# Editing a nanobody against dehaloperoxidase A

The target is dehaloperoxidase A from Amphitrite ornata: MGFKQDIATIRGDLRTYAQDIFLAFLNKYPDERRYFKNYVGKSDQELKSMAKFGDHTEKVFNLMMEVADRATDCVPLASDANTLVQMKQHSSLTTGNFEKLFVALVEYMRASGQSFDSQSWDRFGKNLVSALSSAGMK

The starting nanobody (VHH) is: EVQLVESGGGLVQPGRSLTLSCAASGFTLSLDAMGWYRQAPGKQRELVAAIRPRKIEYADSVKGRFTISRDNAKNSIYLQMNSLRPEDTALYYCARISVTGNEEYNVWGQGTQVTVSS

This is the structural model for those sequences.
Amino acid sequence: MGFKQDIATIRGDLRTYAQDIFLAFLNKYPDERRYFKNYVGKSDQELKSMAKFGDHTEKVFNLMMEVADRATDCVPLASDANTLVQMKQHSSLTTGNFEKLFVALVEYMRASGQSFDSQSWDRFGKNLVSALSSAGMK
Amino acid sequence: EVQLVESGGGLVQPGRSLTLSCAASGFTLSLDAMGWYRQAPGKQRELVAAIRPRKIEYADSVKGRFTISRDNAKNSIYLQMNSLRPEDTALYYCARISVTGNEEYNVWGQGTQVTVSS
């Protein structure tokens, strides 16, 4: 199983993967909730019942899958990194936020029972963080 | 603090049923690999059932008789044990299964005794 197959797997159940991986991230890094004030103080089930949570996480992971799909050997396009840095939604974010998201993603993959290529996703995450830094993200 | 607390063990006759419960605190178990292990006297501890976000697995010896399940609202897992046999007699442990594959890094409960005897 490879990185490209994993993209297809995630896209095949995008909303569920997006919500679960993002919850893994928020549960592993509780301080990260402060960037998402509507999510503070809510249980996993409460968040999954919120339309905004589902819509937000799905958009995040749709974009992540697009960037991943355009990558070569787990190296994202510089143009995609530039786009990510320029997004208004990311104006308060640093590379540390992305690092934490990918740590949680890789841990989720290893625990999931699916045959994910978690090593490639770890590499992709590190390469994306490097590309974001090169594009000007602090 | 991460904790796992098992309950529901006891003495039952062969052919009867028993339900084990494991309540988790300090983490959200639905996003992790969780399992039931058992250890009979003088034997090695063995995985009985595992529930992962995307997969459920059973030991061959219990397949079709035991069912692992998860209740996310109660942050708990369960083991429904049907058609119990004397060879199912063991100390049953709930665990969060380490992503490393090394049981030394699992988080373990204290165990609950199941005794199947006439």

Every structure and binding effect described here is computed, not measured. Numbering is sequential along each chain and follows no antibody scheme.

The site is mostly helical, with target D13, G113 and Q114 in loops. In the binder's CDR1, L31 lies against target D20, L23 and A24, and A33 meets target A111. CDR2 residues 52 to 55 cover target D13, Y17, Y108 and S112 to Q114, while V99 in CDR3 touches target R110 and A111. Each mutant is compared with the baseline, the best design so far.

## S30N

Binder S30 in CDR1, which has no steady target contact, becomes asparagine. The mutant scores far below the baseline. The model cannot place it reliably on the target, and the contacts do not explain why.

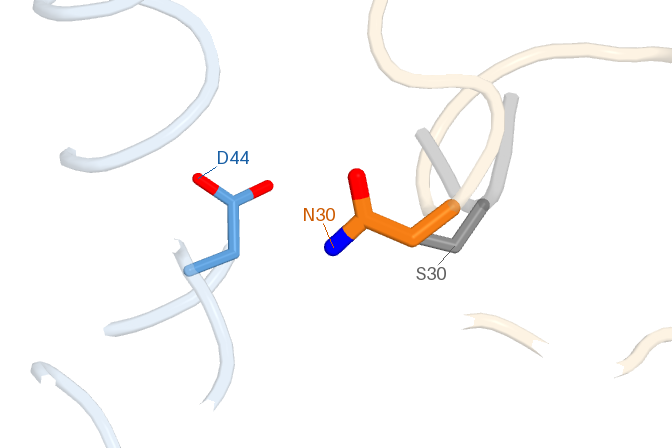
S30N overlaid on the baseline pose near target D44, with the old side chain gray, the new one orange and the target blue. Here and below, any dashes link polar atoms that lie close in one sampled model; only those that persist from model to model count as bonds in the text.

## D32F

Phenylalanine replaces binder D32, another CDR1 residue without a regular partner. The result is a large predicted loss. No dependable binding mode emerges, perhaps because the ring is too bulky for this spot.

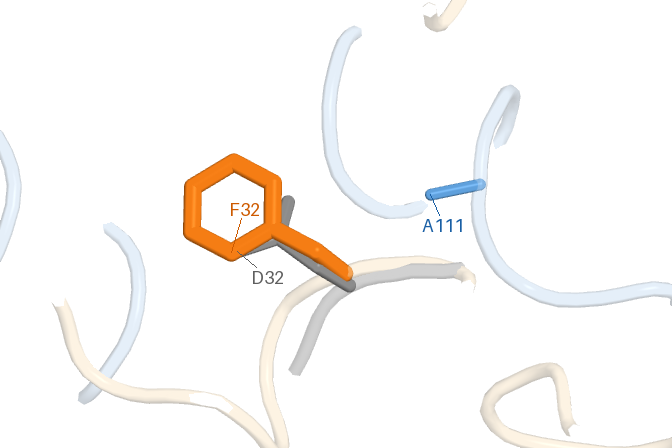
D32F overlaid on the baseline pose near target A111.

## R54K

Binder R54 in CDR2 becomes lysine. The arginine forms a salt bridge with target D13, hydrogen bonds to Y17, and rests against Y17, S112 and Q114, with a backbone hydrogen bond to S112.

By the model, this mutant is far less likely to bind, and its placement is uncertain. Lysine keeps the charge, so the missing ingredient is probably arginine's reach or its flat, hydrogen-bonding guanidinium group.

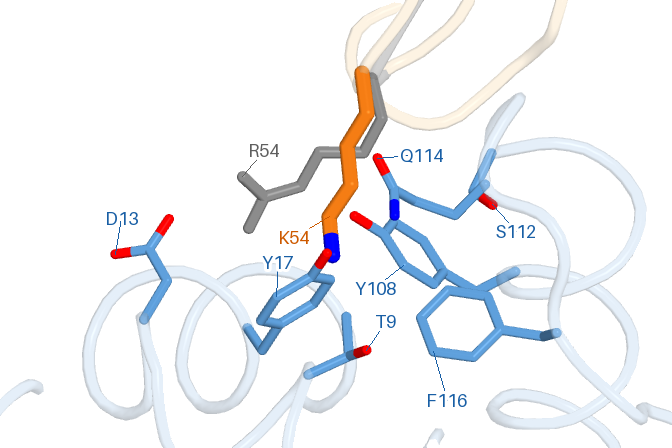
R54K overlaid on the baseline pose among target D13, Y17, S112 and Q114.

## L29I

Binder L29 in CDR1, with no consistent target contact, becomes isoleucine. The mutant ranks higher and becomes the baseline. I29 has no steady partner either, so any benefit is presumably indirect, perhaps through the shape of the loop.

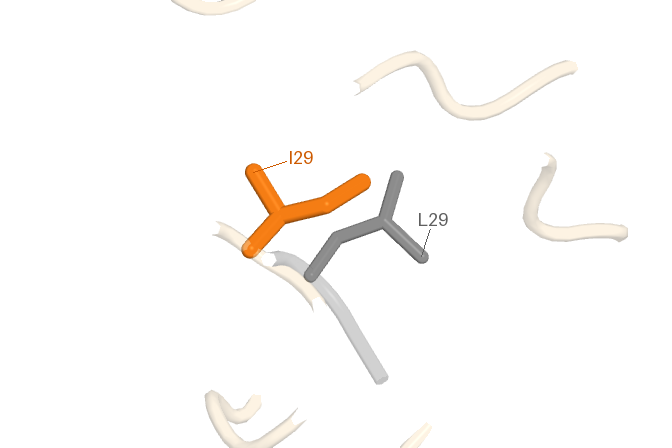
L29I, with no target residue close enough to draw.

## Y105D

Aspartate replaces binder Y105 in CDR3, which makes no lasting contact with the target. This edit is predicted to improve binding and is carried forward with L29I.

D105 also stays off the target, but binder R52 gains a hydrogen bond to the backbone of target A111. The edit may let the loops seat a little differently.

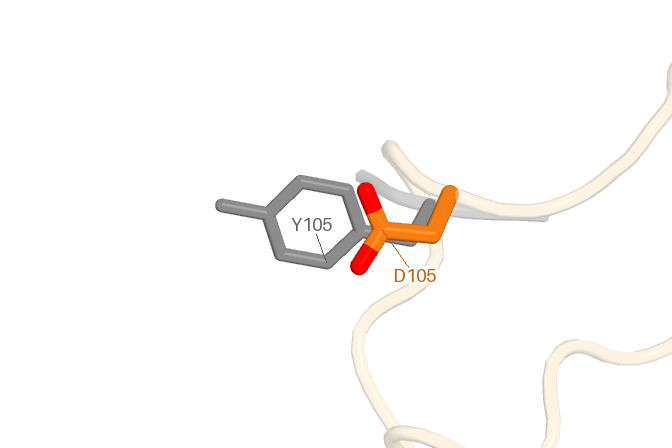
Y105D, with no target residue within drawing range.

## S30N alongside L29I and Y105D

In the current baseline, binder S30 hydrogen bonds to target D44, and it again becomes asparagine. The mutant scores below the baseline and is dropped.

N30 keeps that bond and leans against D44, but binder T28 loses its contact with target N27. Fitting the longer side chain may displace its neighbor.

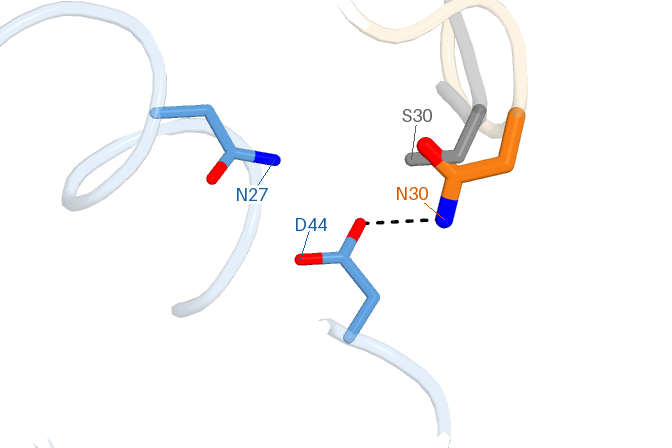
S30N with target N27 and D44.

## R54L

Leucine replaces binder R54, which still engages target D13, Y17, S112 and Q114. The edit is predicted to impair binding severely, leaving no convincing complex. Leucine offers neither a salt bridge nor side-chain hydrogen bonds. Taken with lysine, it suggests that neither charge nor hydrophobic bulk is enough alone.

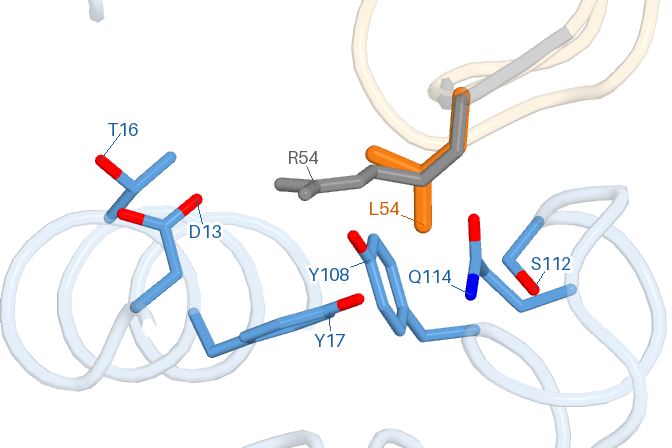
R54L overlaid on the baseline pose among target D13, Y17, S112 and Q114.

## V99D

Binder V99 in CDR3, now resting against target R110, becomes aspartate. The mutant ranks far lower, and the model settles on no trustworthy arrangement.

An acid beside arginine might look attractive, but target E107 is also nearby. Repulsion from that glutamate, or the loss of nonpolar contact with the stem of R110, could outweigh any pairing.

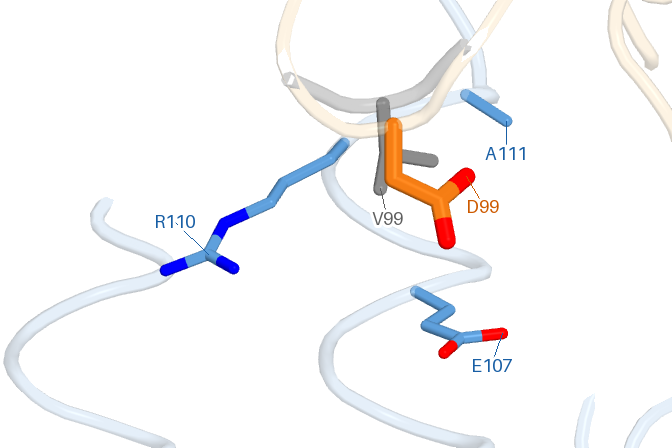
V99D overlaid on the baseline pose near target E107, R110 and A111.

## R54K and V99E

Lysine replaces binder R54, the partner of target D13 and Y17, while glutamate replaces binder V99 beside target R110. Together they give a large predicted loss, with no reliable placement. R54K alone was very costly in the starting design, so this says little about glutamate at 99.

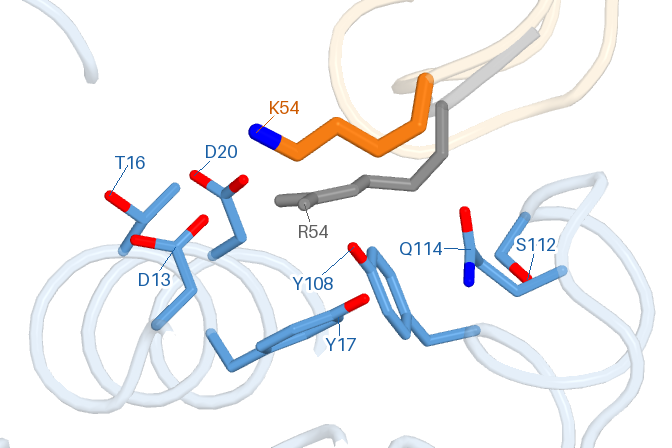
R54K from the double mutant, overlaid on the baseline pose near target D13, Y17 and S112.

## R52L and K55Y

In CDR2, binder R52 becomes leucine and K55 becomes tyrosine. R52 hydrogen bonds to the backbone of target A111 and touches S112 and G113, while K55 touches G113.

The pair scores far below the baseline and cannot be positioned with confidence. Leucine cannot supply arginine's hydrogen bond, and tyrosine may crowd the target loop, but the two effects are not separated.

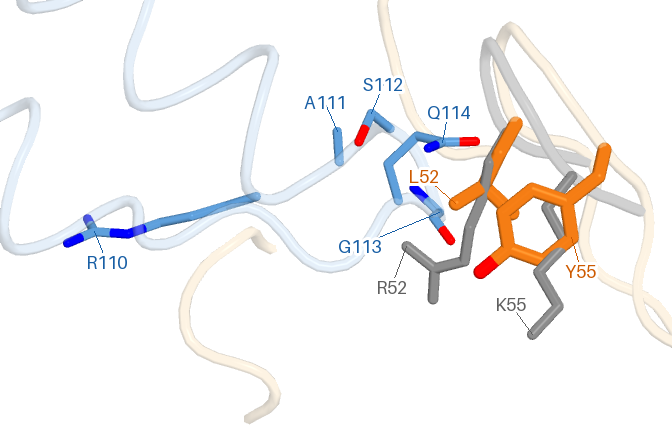
R52L and K55Y overlaid on the baseline pose along target R110 to Q114.

## S30N and D32T

Binder S30, hydrogen bonded to target D44, becomes asparagine, and D32, still without a steady partner, becomes threonine. This is a predicted gain, and both edits join the baseline.

N30 keeps the D44 bond, and T32 only grazes target A111. Binder R52 now also rests against A111, and R54 gains a hydrogen bond to target Q114. Because S30N alone ranked lower on the same baseline, D32T seems to make the difference, whether by itself or in cooperation with N30. A small, neutral side chain may let CDR1 sit more comfortably.

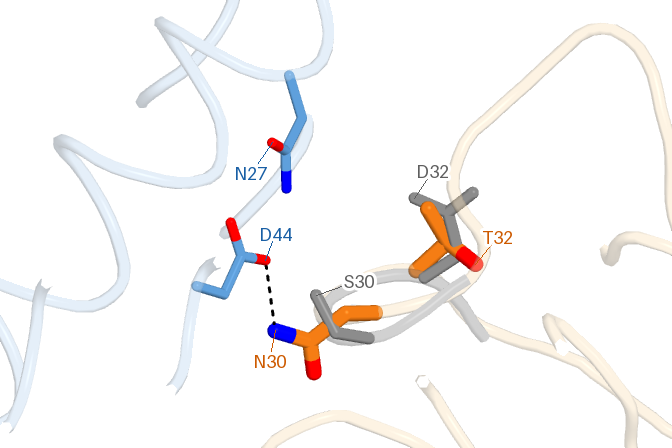
S30N and D32T with target N27 and D44.

## P53T

Threonine replaces binder P53, which sits against target Y108 and S112 in the middle of CDR2. The mutant ranks far lower.

T53 keeps Y108 but trades S112 for target A111, adding a backbone hydrogen bond there. Binder R54 gains contact with Y108, and K55 forms a backbone bond with S112, yet R52 loses its hold on A111. Proline's rigidity probably sets a loop shape that the new contacts cannot make up for.

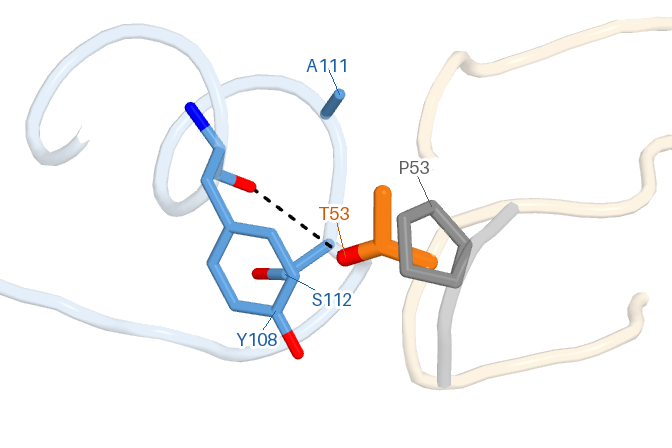
P53T with target Y108, A111 and S112.

## N30S and R52G

Binder N30, bonded to target D44, returns to serine, and R52, which spans target A111 to G113, becomes glycine. The model makes this mutant much less likely to bind.

S30 retains the D44 bond, but G52 hardly reaches A111. Although binder P53 picks up A111, R54 loses its backbone bond to target S112 and its packing against Q114. Removing R52 plausibly loosens the whole loop.

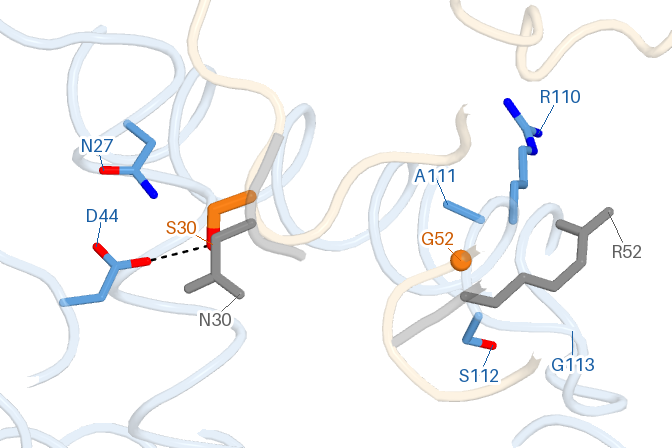
N30S and R52G with target N27, D44 and R110 to G113.

## R52G

Glycine replaces binder R52, with its contacts to target A111, S112 and G113, while N30 stays. The predicted loss is large, and no well-defined complex results. This isolates position 52, where glycine removes the side-chain hydrogen bond and packing, and probably adds unwanted flexibility.

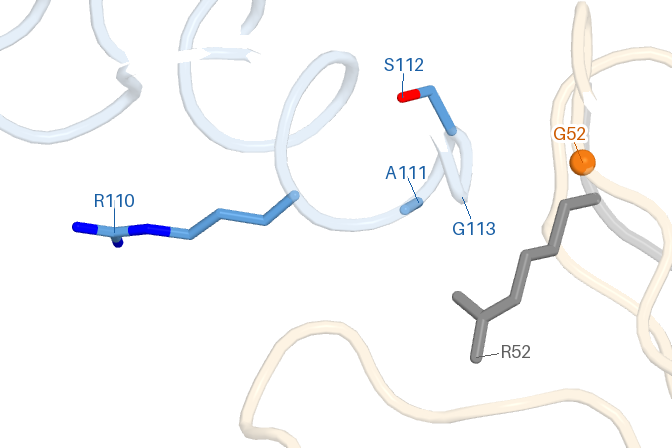
R52G with target R110, A111, S112 and G113.

## P53N

Binder P53, against target Y108 and S112, becomes asparagine. The mutant scores far below the baseline, with its position on the target unresolved. As with threonine, the likely cost is losing a ring that both restrains the backbone and offers a nonpolar surface to Y108.

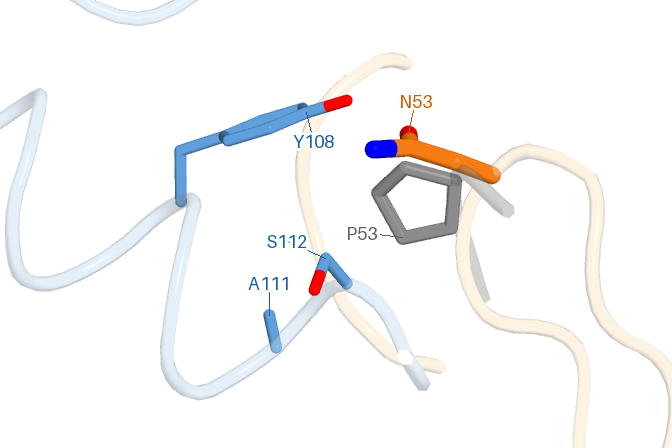
P53N overlaid on the baseline pose near target Y108, A111 and S112.

## The final design and what the target wants

The best design carries L29I, S30N, D32T and Y105D, and ranks far higher than the start, with a confidently predicted interface: EVQLVESGGGLVQPGRSLTLSCAASGFTINLTAMGWYRQAPGKQRELVAAIRPRKIEYADSVKGRFTISRDNAKNSIYLQMNSLRPEDTALYYCARISVTGNEEDNVWGQGTQVTVSS

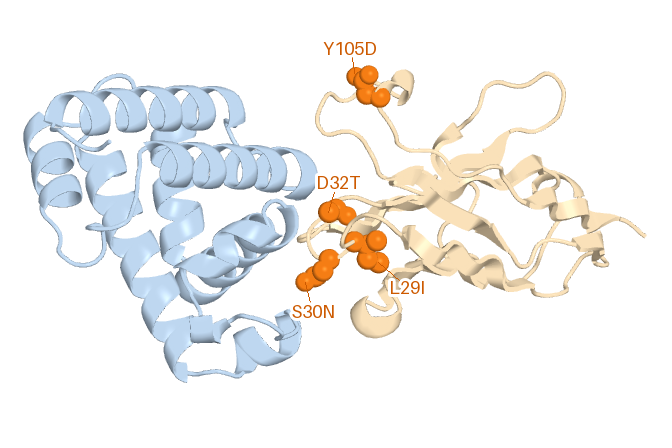
The final complex, with the target pale blue, the binder pale orange and side chains that differ from the start as orange spheres.

The predictions favor an intact R52, P53, R54 core in CDR2. Arginine at 52 bonds to the backbone of target A111, proline at 53 meets Y108 and S112, and arginine at 54 pairs with D13, lies against Y17 and bonds to Q114. Around that core, the modelled interface uses nonpolar binder residues: L31 against target D20, L23 and A24, A33 against A111, and V99 against E107 and R110. Binder T28 and K55 touch target N27 and G113, respectively. Positions 28, 31 and 33 remain untested.

In CDR1, the predictions favor isoleucine at 29, and asparagine at 30 bonding to target D44 when threonine occupies 32. They also prefer aspartate to tyrosine at 105, away from the contact surface. They disfavor lysine or leucine at 54, glycine at 52, threonine or asparagine at 53, aspartate at 99 and a bulky phenylalanine at 32.